Researcher: The target is a monooxygenase from Corallincola: MTDVILEIHFHSRGPWHQQLEDACRGLAEEIAQAPGLKWKIWTENRDTRLAGGIYLFANEADAEDFLLAHRKRLEALGVTEFESHLYEVNEQLSLITRAPL

The starting minibinder is: YERARRAVEEFRRRARGDPWLRRQAEGVHRAFESFAAENPGLEGDEDVQEVYEWIIRLIALLFEDNVRRRARERRRRGQ

Structure prediction before any mutation:
Amino acid sequence: MTDVILEIHFHSRGPWHQQLEDACRGLAEEIAQAPGLKWKIWTENRDTRLAGGIYLFANEADAEDFLLAHRKRLEALGVTEFESHLYEVNEQLSLITRAPL
Amino acid sequence: YERARRAVEEFRRRARGDPWLRRQAEGVHRAFESFAAENPGLEGDEDVQEVYEWIIRLIALLFEDNVRRRARERRRRGQ
């Protein structure tokens, strides 16, 4: 059993930076309660119009459960263009580069 | 603007009696107003309004999931 990274990114026209923080503070509070979530790094790239995040989960089952539920939430809202990827974490290499596992 | 206001009204109906959800609805609404004031050319942009609608609805959906999960956990511990 190993830590798992979930990567989700989608196209967005905004908001960005502080405006994203102001809009998403409550969303972040609810995401923080996800079972097995160790942390999420919120990511944004205004130049390429991509927003999303990188999530670290304590195990694959919790990561898969979150992805399935979140995909359904996004689909219910009509969001159809997003990418999601699950990765196992190479613990030894990641620790050499000081990953916060 | 009207899409964002409608989404806030829908969220408030779902948040009946929950002070935290009401604060979230008000917060997202204020965030959109601040965005519109700083970006007048984008105030009526339907894609931007849609993102704020998604944020509102995602908060509600996640909150409801978290509430159900916590209720299941309390029942197990209460036995």

Modeller: Every structure and binding effect discussed here is predicted by computation, not measured.

Researcher: The first variant is W54V+L58Y. Binder W54 packs against target V79, and L58 against target L27, L74 and L77. What happens?

Modeller: It ranks worse than its parent, the starting design, and has no reliable pose. Valine may leave a gap, or tyrosine may crowd a hydrophobic patch; the pair doesn't tell us which.

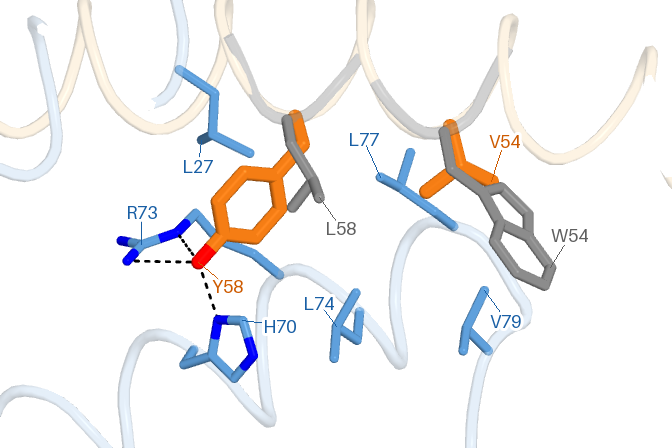
W54V+L58Y, with old side chains gray, new ones orange and target residues, including L27, L74, L77 and V79, blue. Dashes in these pictures mark polar contacts in a single prediction; only those that persist from model to model count as bonds in the text.

Researcher: And I55T+R70W? I55 rests on target A23 and C24, while R70 hydrogen-bonds to target Q33.

Modeller: A predicted loss, again with uncertain placement. Threonine offers less nonpolar surface, and tryptophan lacks arginine's flexible polar reach, so either could be responsible.

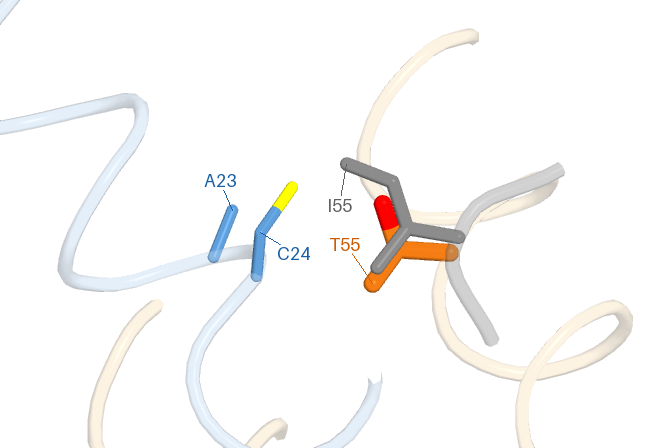
I55T beside target A23 and C24.

Researcher: What about F35L? The phenylalanine lies against target Q19.

Modeller: It is predicted to bind far more tightly and becomes the parent. L35 only grazes Q19, but the binder shifts: its W20 and Q24 reach target G26, while contacts with target E30, D22 and P15 are lost. The gain may come from that repositioning more than from leucine's own contact.

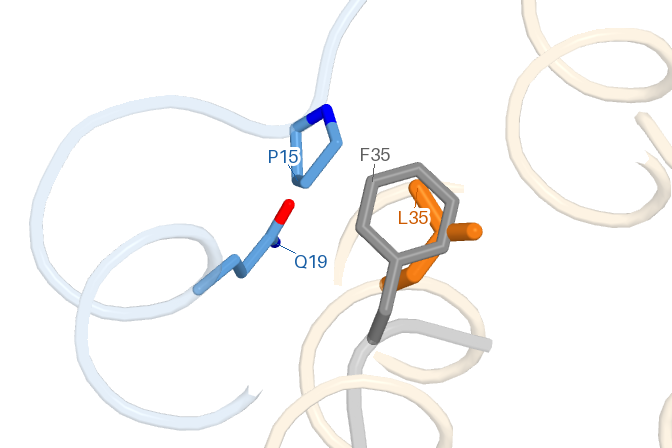
F35L near target P15 and Q19.

Researcher: Next is D65L+G78Q. D65 forms a salt bridge with target R73 but sits close to the like-charged target E30. G78 has no lasting contact.

Modeller: This ranks better, and both changes carry forward. L65 packs against target L27 and E30, Q78 makes no lasting contact, and binder R68 no longer sits near the like-charged R73. Less repulsion and more nonpolar packing plausibly outweigh the lost bridge, though neither change is tested alone.

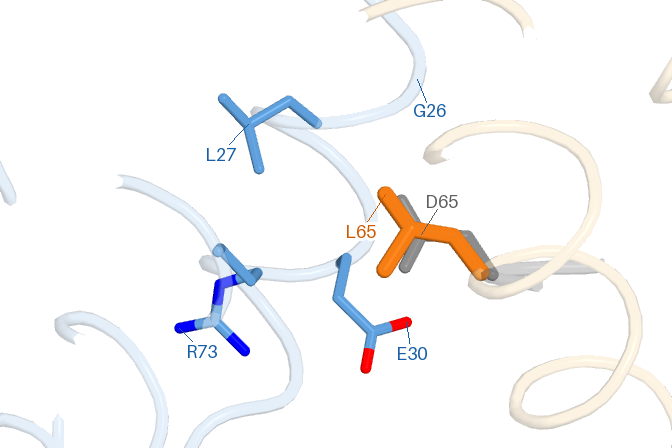
D65L among target L27, E30 and R73.

Researcher: What does L35F do, given that L35 just brushes target Q19?

Modeller: The ranking is essentially unchanged, so the parent stays. F35 packs against Q19, while binder V51 loses target P15. Evidently leucine isn't needed to keep the earlier gain in this background.

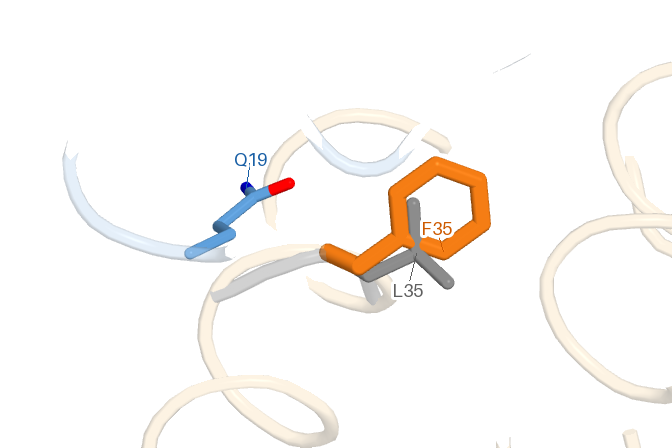
L35F beside target Q19.

Researcher: And Y1M+L35F? Y1, in a terminal loop, has no regular target contact, and L35 still skims target Q19.

Modeller: That pair is a predicted gain and becomes the parent. F35 and V51 behave as before, and binder R68 gains a salt bridge to target E30. Since L35F alone is neutral, Y1M or the combination seems responsible, but M1 makes no lasting contact that explains it.

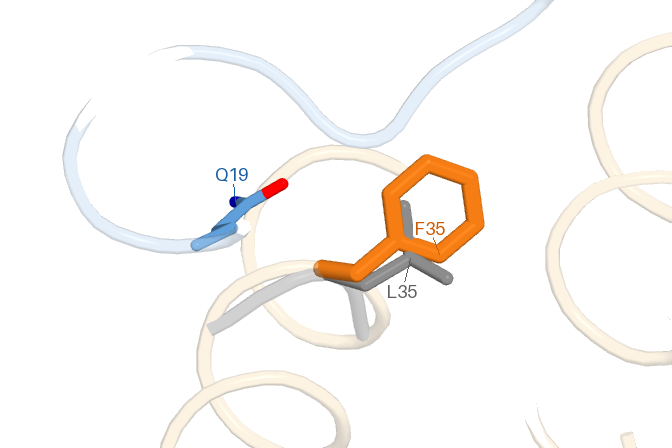
L35F, from Y1M+L35F, beside target Q19.

Researcher: How does A31D fare? The alanine sits against target Q19 and A23.

Modeller: It is expected to be a weaker binder. D31 keeps those contacts and adds target P15, but binder R68 loses its bridge to target E30. A carboxylate probably pays to shed water in this snug spot, with the acidic target D22 nearby.

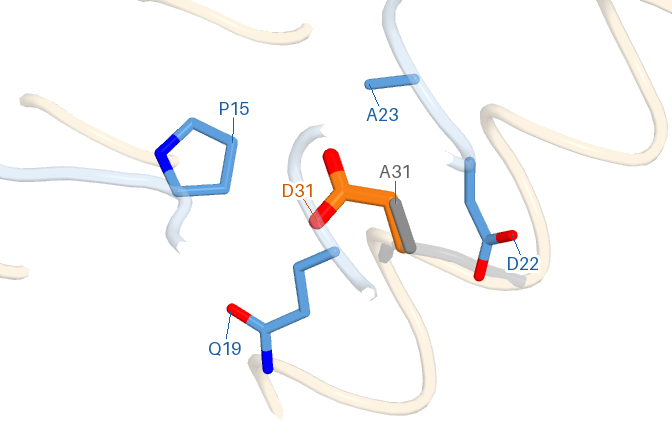
A31D among target P15, Q19, D22 and A23.

Researcher: Then L65M, where the leucine leans on target L27 and E30?

Modeller: It ranks about level with the parent, which stays. Methionine touches the same residues, suggesting that either nonpolar side chain can fill this space.

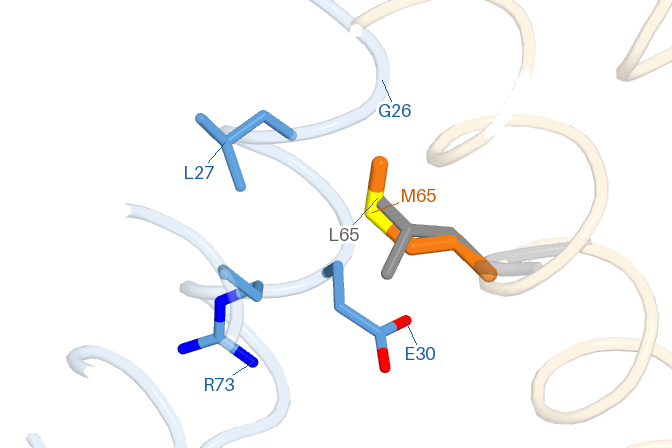
L65M beside target L27 and E30.

Researcher: Take V28Y+E50F. V28 lightly touches target D22 and A23, and E50 lies against target R13.

Modeller: The predicted loss is large. Y28 packs against A23 and F50 against R13, but binder R68 trades its bridge with target E30 for a spot near the like-charged R73. The rings may fit poorly, and F50 removes a negative charge beside R13; their effects can't be separated.

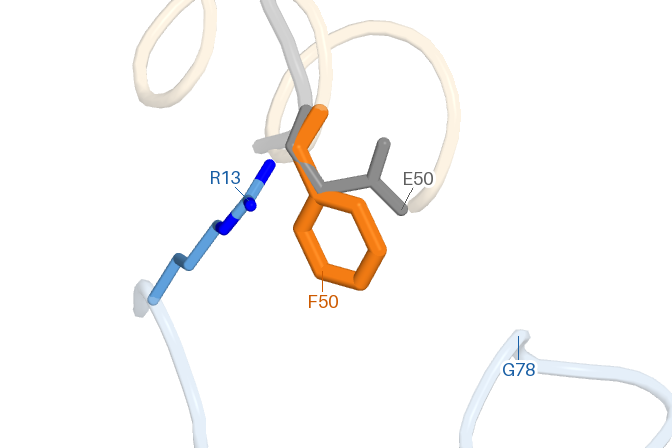
E50F near target R13 and G78.

Researcher: What of W20K+F35H? W20 covers target G26 and hydrogen-bonds to target E29, while F35 meets target Q19.

Modeller: It is far inferior by the score, and the binder sits differently. K20 forms a salt bridge with target E30; H35 touches target P15 and Q19 and hydrogen-bonds to the latter. These polar contacts apparently can't make up for the original rings and pose.

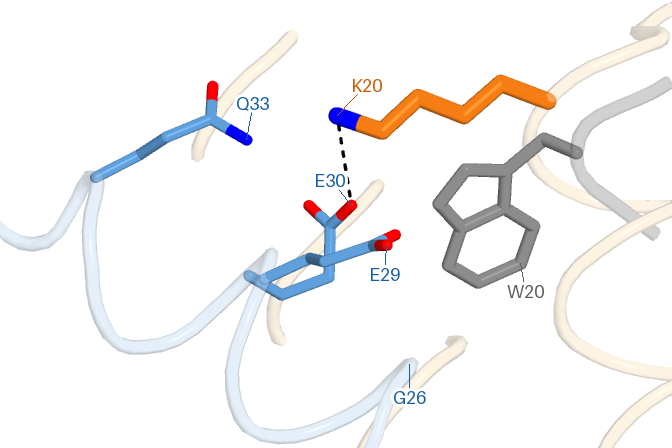
W20K near target G26, E29, E30 and Q33.

Researcher: And V28K, replacing the valine at the edge of target D22 and A23?

Modeller: It is predicted to bind more weakly, although K28 packs against A23 and hydrogen-bonds to its backbone. The contacts don't explain that. Together with the tyrosine variant, it hints that there is little room for larger side chains.

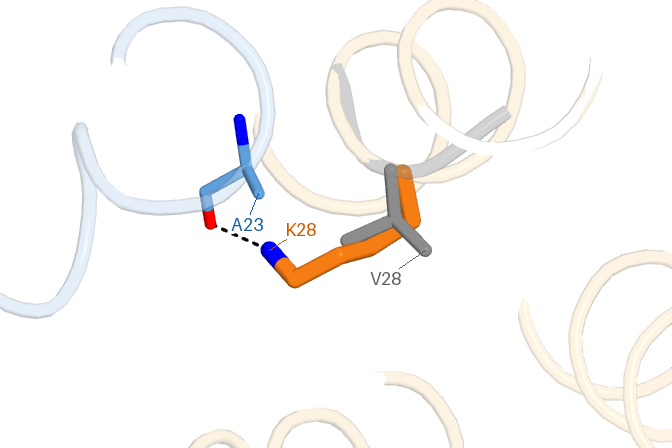
V28K beside target A23.

Researcher: Now E50D+R72L. E50 rests against target R13; R72 forms a salt bridge with target E30 and touches target Q33.

Modeller: It ranks much worse, with no dependable pose. Leucine cannot form that bridge, and aspartate keeps the charge but shortens the reach toward R13. Either might matter.

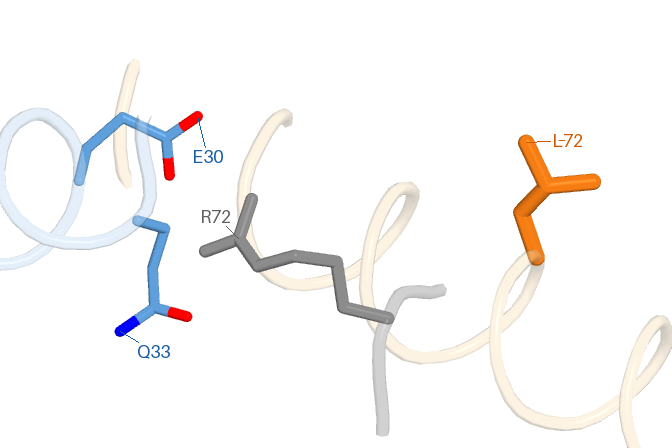
R72L near target E30 and Q33, with the variant overlaid on the parent's pose.

Researcher: What happens with L62Y? The leucine packs against target G26.

Modeller: A large predicted loss, and the binder's position becomes uncertain. Glycine lets a partner approach the target helix closely, so a bulky tyrosine probably has nowhere to go.

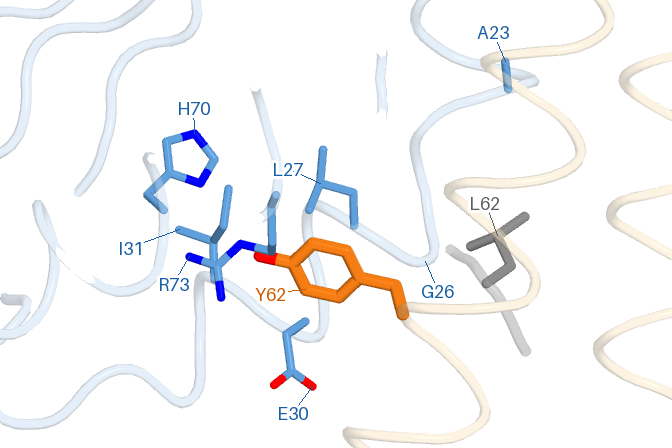
L62Y near target G26, L27 and E30, with the variant overlaid on the parent's pose.

Researcher: How about W20F+S34N? W20 contacts target G26 and E29, and S34 packs against and hydrogen-bonds to target Q19.

Modeller: This is inferior by the score. F20 touches E29 without the hydrogen bond or the G26 contact, and N34 only skims target Q19 and D22. Binder W54 gains target L20, but R68 loses its bridge to target E30. The missing hydrogen bonds are a likely cost, though neither change is isolated.

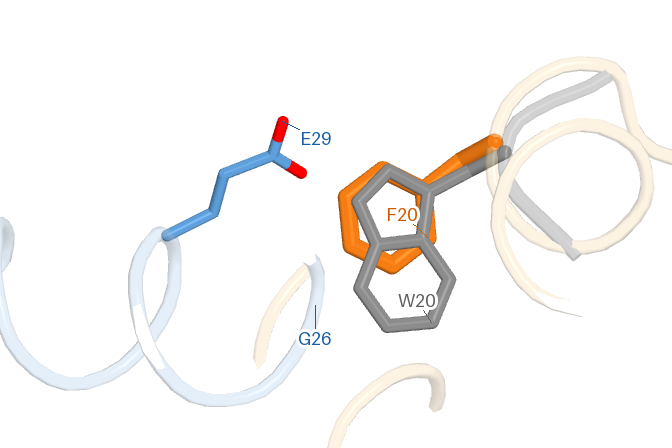
W20F beside target G26 and E29.

Researcher: And E38M+R57F? E38 hydrogen-bonds to target Q19, while R57 lies along target A76, L77 and G78.

Modeller: It is expected to be a much weaker binder, and no convincing pose emerges. Methionine is a poor hydrogen-bond partner, and a rigid ring may not follow the end of that target helix as arginine does. Both are plausible causes.

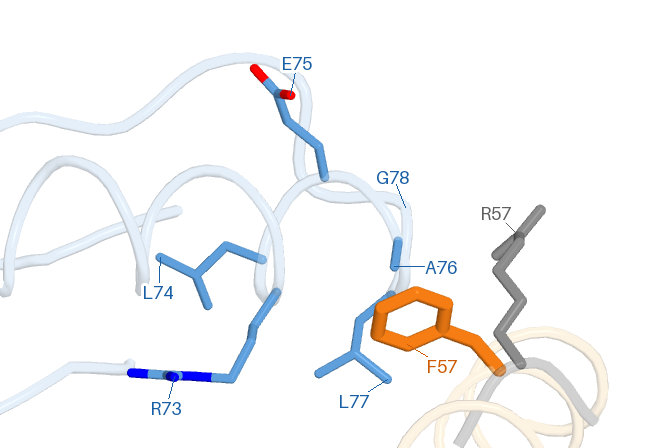
R57F near target A76, L77 and G78, with the variant overlaid on the parent's pose.

Researcher: What about E50R+L58A? E50 touches target R13, and L58 packs against target A23 and L77.

Modeller: It ranks far worse and lacks a trustworthy pose. Arginine could repel R13, while alanine could leave a cavity between the target's helices. The pair doesn't separate these possibilities.

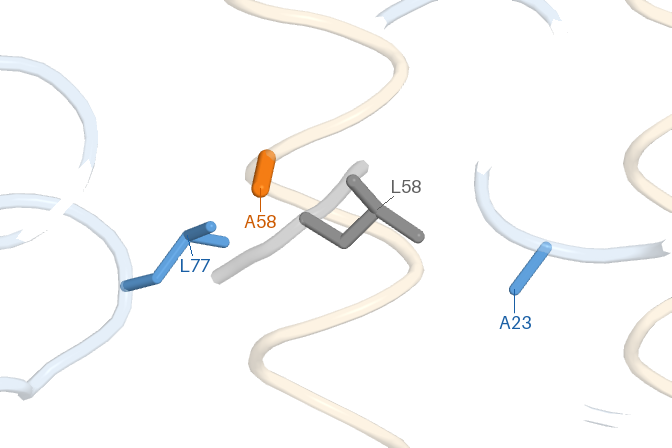
L58A near target A23 and L77, with the variant overlaid on the parent's pose.

Researcher: Which design is best overall?

Modeller: The one carrying Y1M+D65L+G78Q, with F35 restored. It ranks far better than the start, and its interface is confidently predicted. Its sequence is: MERARRAVEEFRRRARGDPWLRRQAEGVHRAFESFAAENPGLEGDEDVQEVYEWIIRLIALLFELNVRRRARERRRRQQ

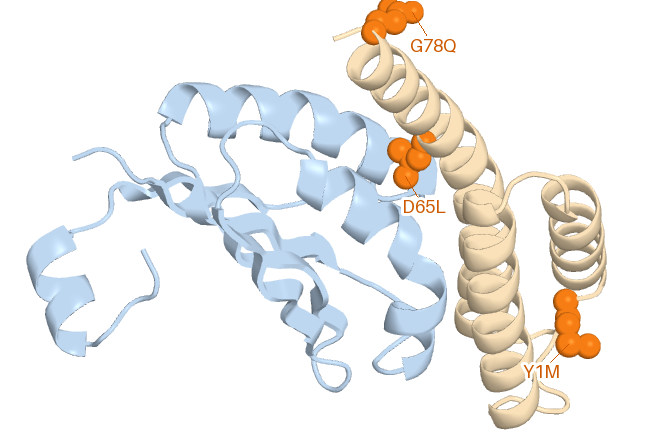
The final complex, with the target pale blue, the binder pale orange and side chains that differ from the start as orange spheres.

Researcher: So what does this target want from a binder?

Modeller: The predictions favor a closely fitted nonpolar centre. Binder W54, L58, L61, L62 and L65, along the third helix, cover target A23, C24, G26, L27 and L77, with R57 lying alongside L77. Position 65 accepts leucine or methionine, both of which avoid placing an acid beside target E30.

On the binder's second helix, they favor tryptophan at 20 to span target G26 and E29, and small residues at 28 and 31. Around target Q19, they favor the hydrogen-bond partners S34 and E38, with phenylalanine or leucine at 35. At the edges, charges are complementary: binder D47 and E50 face target R13, binder R30 pairs with target D22, and binder R68 and R72 pair with target E30.

The changes to avoid are tyrosine at 62, aspartate at 31 and lysine at 28. Shrinking the nonpolar centre or replacing the polar edge residues also looks unfavorable, though that evidence comes from paired changes. Extra contacts alone don't ensure a predicted gain.